# Mutating a minibinder against a bacterial dehydratase

The chemical problem at this site was to satisfy several kinds of surface at once. The target, a bacterial dehydratase, presented a β-strand with backbone groups available for hydrogen bonding, a largely nonpolar helical patch, and charged side chains around the rim. A 92-residue minibinder had to cover them without stranding polar groups away from water.

Target sequence: MYFEDFSLGQVFVTAARTITETDILTYAYLSGDHTALHTDAEYAKGTIFGERIAHGPLGAVISGGLLVRLGIFEGSALAALEHHWVFKGPIRLNDTIHSRVTIVELRETSDGERGVLQRKVEIVNQRGEVVQTGHAKLLIAKRPEAQAKTAAPTS

Starting binder: SDDLDNPGDIVTITAEAPEFDDADALAELRQGIRLTLLFDAGMVSRNPSPFAQRAARKYLEAVNRPPDSVEVSREGGIKRMTARLVVDLSPS

No experiments stand behind this account: the structures and the binding outcomes are all computed predictions.

In the starting model, the binder's first strand paired with the target's strand from Leu81 to Phe87. The binder's first helix lay across that strand and the helical patch, while its N-terminal loop and second helix reached toward the target's Leu139. Each mutant was made from the best design so far, the incumbent, and compared with it.

## G8S

The model output for G8S was improved binding to the target. The binder's Gly8, early in the first strand, had only grazed the target's Leu81. Serine grazed both Ala80 and Leu81, which was too little change to explain the gain. Serine is less flexible than glycine and generally suits a strand better, so it may have steadied this end of the pairing. G8S was carried forward.

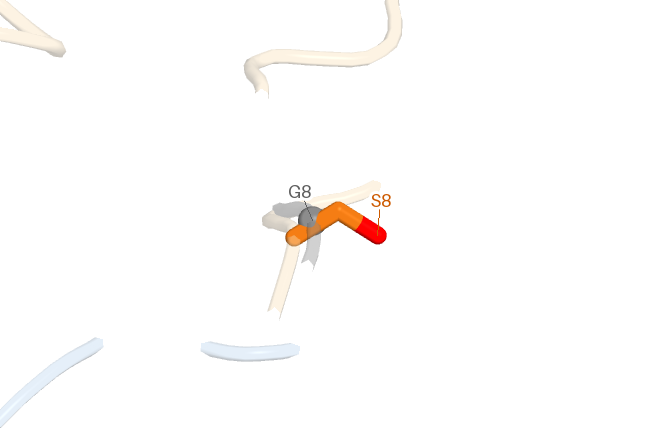
Close-up of G8S, with no target residue near enough to draw, in the close-up colours of gray for the old side chain, orange for the new one and blue for target residues. Each close-up shows one of several predicted models, with close polar atoms joined by dashes; the text follows the consensus of the predictions, so the two can differ.

## A15E

When it came to A15E, predicted binding got far worse. The binder's Ala15, toward the other end of the first strand, had lightly touched the target's Phe87. With glutamate there, the complex could not be modelled reliably, leaving no new contacts to inspect. My inference is that a long, charged side chain could find neither room nor enough water beside that aromatic ring. The mutation was dropped.

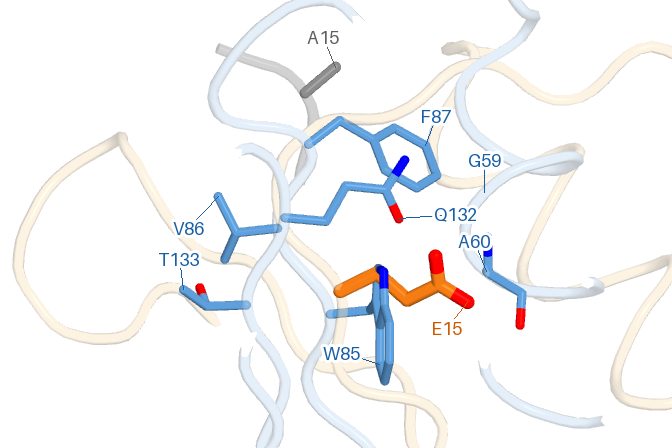
A15E laid onto the earlier design's pose, with target residues including Trp85, Val86, Phe87 and Gln132.

## S49D

Computed affinity following S49D increased relative to the incumbent. The binder's Ser49, in the loop between the first two helices, had just brushed the target's Leu78. Aspartate sat more firmly against Leu78 and formed a salt bridge with the target's Arg114.

The neighbours gained too. The binder's Asn47 added a hydrogen bond to the backbone of the target's Ala77, and the binder's Phe51 picked up the target's Ala79 and Arg114. A carboxylate facing an arginine plausibly anchored the whole loop, and the mutation was kept.

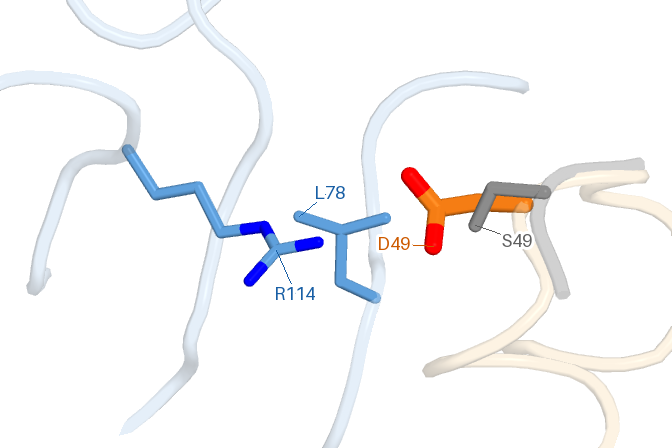
S49D with the target's Leu78 and Arg114.

## A52Y

With A52Y, modelled binding deteriorated sharply versus the incumbent. The binder's Ala52, in the second helix, had rested on the target's Leu78, whereas tyrosine contacted Leu139 instead. The effects reached the first strand, where the binder's Asp9 lost its contact with the target's Ala80 and its hydrogen bond to the Glu82 backbone.

Some contacts appeared, including a hydrogen bond from the binder's Thr12 to the target's His84, but they did not compensate. The ring was probably too large for a space that fitted a methyl group, and shifted the binder. Alanine stayed.

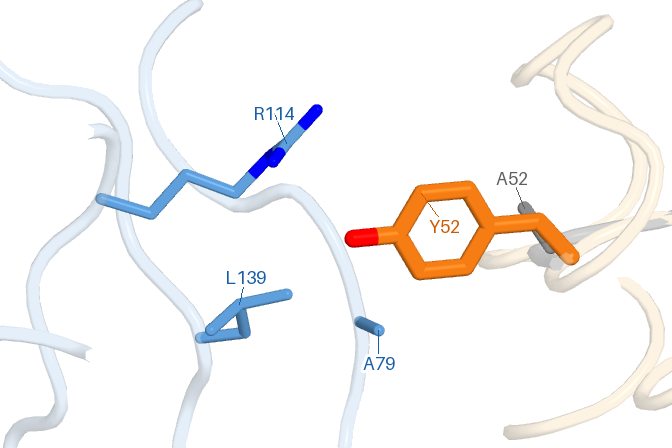
A52Y, with the old binder laid onto the new pose, near the target's Ala79, Arg114 and Leu139.

## T14I

Under T14I, predicted binding was essentially unaffected. The binder's Thr14 had made backbone hydrogen bonds with the target's Trp85 and Phe87 and leaned on Val86. Isoleucine kept all of this and also reached His84, while the binder's Ile13 lost contact with the target's Trp85. Both threonine and isoleucine are β-branched and comfortable in strands, and the main chain seemed to do most of the work here. The incumbent was retained.

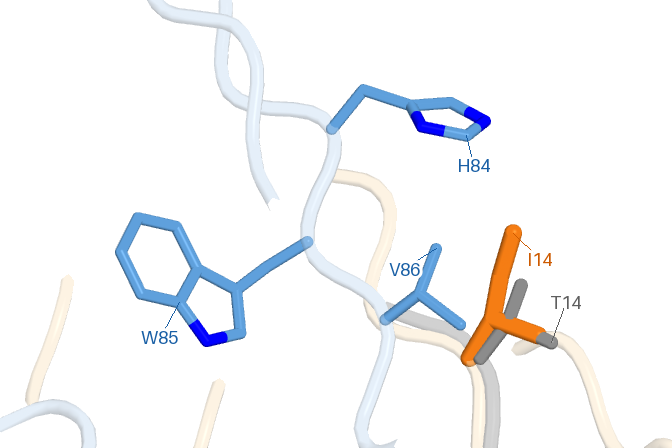
T14I beside the target's His84, Trp85 and Val86.

## I13T

For I13T, the model gave severely impaired binding. This was the reverse substitution, one position earlier and so on the opposite face of the strand. The binder's Ile13 had lain against the target's Trp85 and Phe87, but threonine made no lasting contact with the target.

The pairing also frayed at both ends. The binder's Glu16 lost its backbone hydrogen bonding with the target's Phe87, and the binder's Asp9 let go of the target's Ala80 and Glu82. A shorter, polar side chain was presumably a poor cover for those aromatic rings. Isoleucine remained.

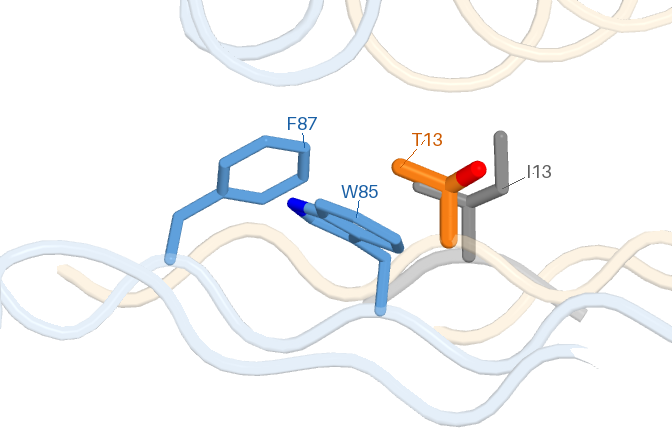
I13T with the target's Trp85 and Phe87.

## F39I

As for F39I, binding was predicted to get much worse. From the first helix, the binder's Phe39 had reached Gly64 and Val68 in the target's helical patch. Isoleucine contacted Val61 instead, and the binder's Val11 and Asp40 both lost packing against the target's His83.

A glycine in a helix leaves a shallow hollow that a flat ring can cover. Isoleucine is also hydrophobic, but it is shorter and branched, so the loss probably came down to shape and reach. The mutant was discarded.

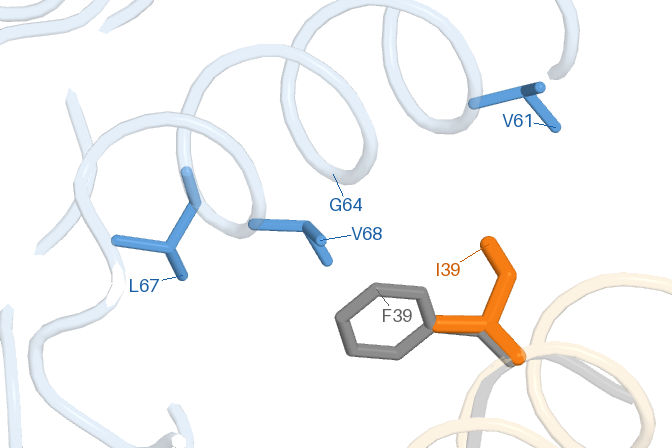
F39I with the target's Val61, Gly64, Leu67 and Val68.

## E28V

Predicted affinity following E28V decreased from the incumbent's level. The binder's Glu28, in the first helix, had hydrogen-bonded to the backbone of the target's Gly56 and touched Pro57. Valine kept Pro57 and added Phe87 but could not make the hydrogen bond. The binder's Ile13 also lost contact with the target's Trp85.

Gly56 and Pro57 begin a target helix, where exposed backbone NH groups generally welcome a carboxylate. The extra nonpolar contact apparently did not repay losing that interaction, and glutamate was retained.

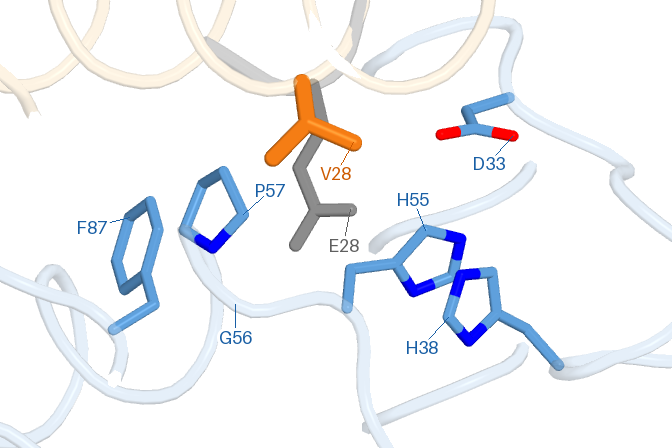
E28V with target residues including His55, Gly56, Pro57 and Phe87.

## N47T

With N47T, computed binding held roughly steady. The binder's Asn47, in the loop after the first helix, had hydrogen-bonded to the backbone of the target's Gly75 and Ala77. Threonine kept the Ala77 bond and simply nestled against Gly75. Nearby, the binder's Arg46 gained packing with the target's Glu74, while the binder's Met43 lost the target's Leu138. Either small polar residue seemed adequate for this target loop, and the incumbent stood.

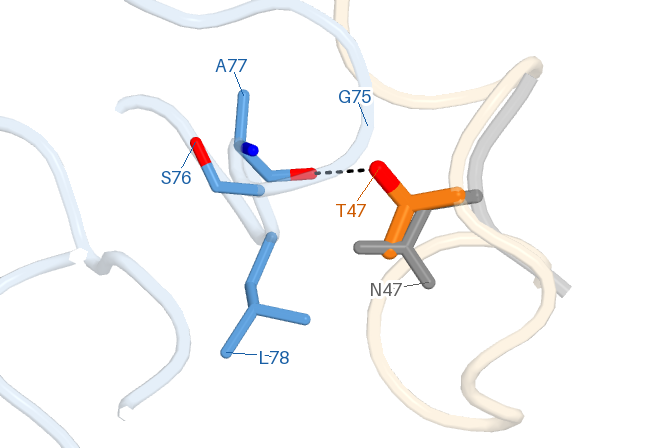
N47T alongside the target's Gly75, Ser76, Ala77 and Leu78.

## V11T

Under V11T, predicted binding was far worse. The binder's Val11, in the middle of the paired strand, had touched the target's His83, and the threonine mutant gave no trustworthy bound structure.

These side chains are almost the same shape, with a hydroxyl replacing a methyl. The cost of burying that hydroxyl, either at the interface or within the binder, is a reasonable suspect, though there were no contacts to confirm it. Valine stayed.

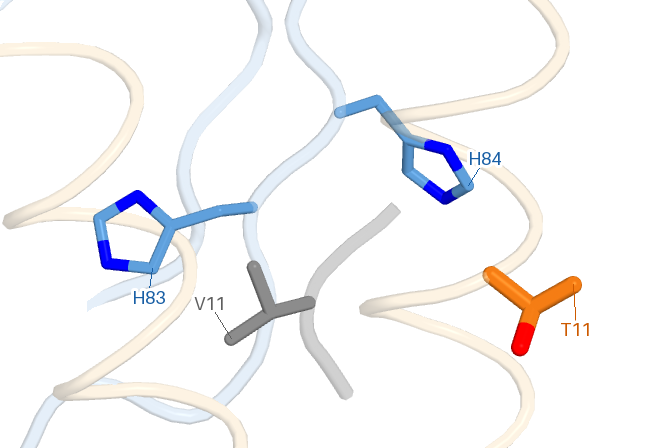
V11T laid onto the earlier design's pose, near the target's His83 and His84.

## D9L

The model returned improved binding for D9L. The binder's Asp9, in the first strand, had contacted the target's Ala80 and Leu81 and hydrogen-bonded to the Glu82 backbone. Leucine gave up that bond and lay against all three residues. The binder's Thr12 gained a hydrogen bond to the target's His84, while packing was lost between binder Asp40 and target His83, and between binder Met43 and target Leu138.

Leucine likely suited these mostly nonpolar surroundings better, and it also removed a negative charge from beside Glu82. D9L joined the incumbent.

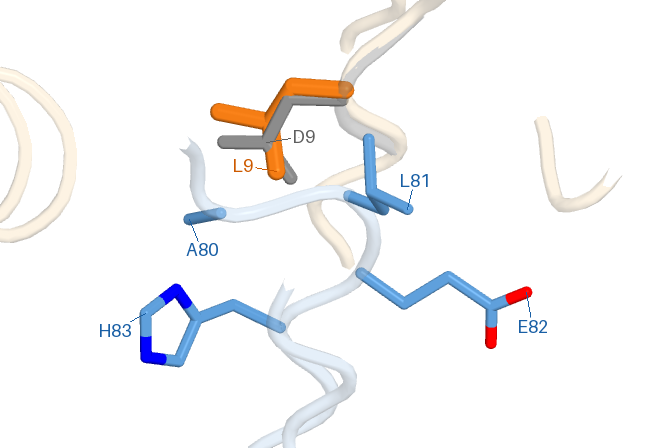
D9L with the target's Ala80, Leu81, Glu82 and His83.

## S45G

When it came to S45G, predicted binding stayed about where it was. Neither serine nor glycine at this binder position, late in the first helix, made a persistent contact with the target. Glycine usually weakens a helix, but no cost showed here. The mutation was not adopted.

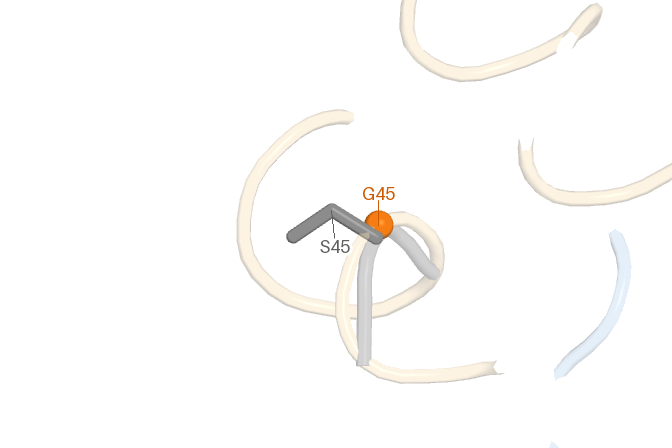
Close-up of S45G, with no target residue near enough to draw.

## D40Y

Modelled affinity following D40Y increased over the incumbent's. The binder's Asp40, in the first helix, had touched the target's Ala80 and hydrogen-bonded to His83. Tyrosine preserved both interactions, packed against His83 and reached far enough to hydrogen-bond with the target's Arg119. The binder's Val11 lost its His83 contact, so that contact alone was unlikely to explain the V11T result.

Tyrosine probably helped by covering more surface while still offering a polar tip, and by sparing a carboxylate from partial burial. It was carried forward.

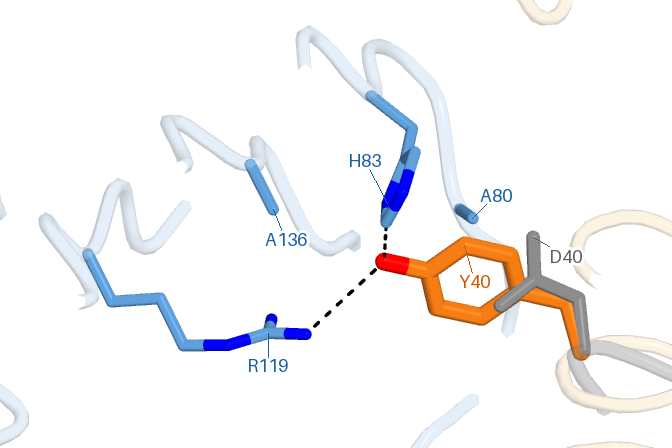
D40Y with the target's Ala80, His83, Arg119 and Ala136.

## A15G

With A15G, predicted binding held about level with the incumbent. Glycine at this binder position skimmed the target's Phe87 much as alanine had, although the binder's Glu28 lost contact with the target's His55. Taken with A15E, this suggested that the methyl group contributed little and that the position mainly needed to stay small and uncharged. Alanine was kept.

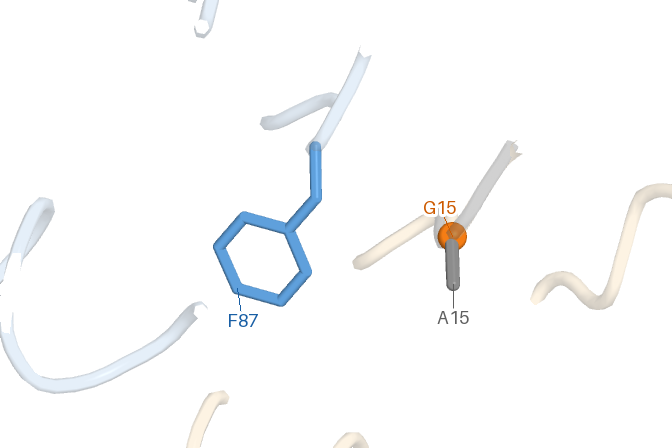
A15G next to the target's Phe87.

## D3L

Under D3L, computed binding was largely unaffected. The binder's Asp3, in the N-terminal loop, had formed a salt bridge with the target's Arg107. Leucine made only glancing contacts with Arg107, Thr109 and Val116, and the binder's Glu28 again lost the target's His55. The salt bridge may have been worth little on a mobile, exposed tail, or the new contacts may have offset its loss. The incumbent was unchanged.

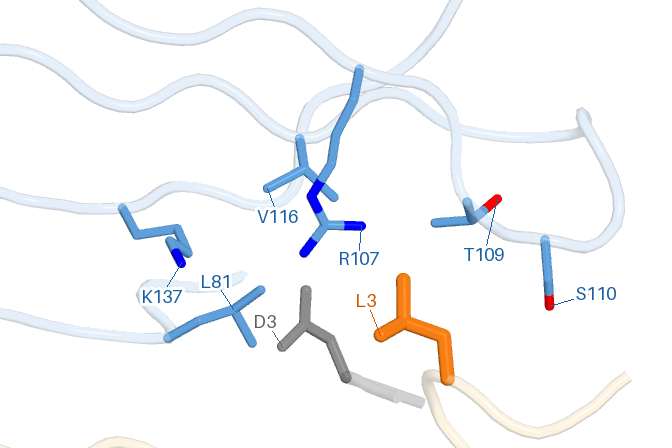
D3L with target residues including Arg107, Thr109 and Val116.

## The final design and what this target wants

The best design overall was the D40Y mutant, which also carried G8S, S49D and D9L. Its predicted binding was far better than that of the starting binder, and its interface was modelled with confidence.

Final binder: SDDLDNPSLIVTITAEAPEFDDADALAELRQGIRLTLLFYAGMVSRNPDPFAQRAARKYLEAVNRPPDSVEVSREGGIKRMTARLVVDLSPS

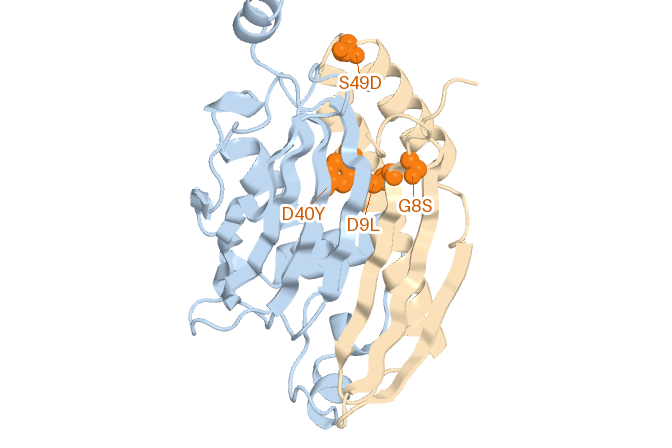
The final complex, with the target in pale blue, the binder in pale orange and the side chains that differ from the start as orange spheres.

The predictions favored an intact strand pairing, with binder residues 10, 12, 14 and 16 bonded to the target's backbone from Leu81 to Phe87. Along that binder strand, they favored serine over glycine at 8, nonpolar side chains at 9, 11 and 13, and a small residue at 15.

In the binder's first helix, they favored a carboxylate at 28 for the target's Gly56 backbone, a phenyl ring at 39 over the target's Gly64 and Val68, and tyrosine at 40 for the target's His83 and Arg119. Beyond that helix, they preferred an acid at 49 facing the target's Arg114 and a small side chain at 52 against the target's Leu78. Binder positions 3, 14, 45 and 47 tolerated the substitutions tried.

The changes to avoid, going by the models, were a hydroxyl at 11 or 13, a long charged side chain at 15, a bulky ring at 52, and a branched aliphatic residue in place of the binder's Glu28 or Phe39.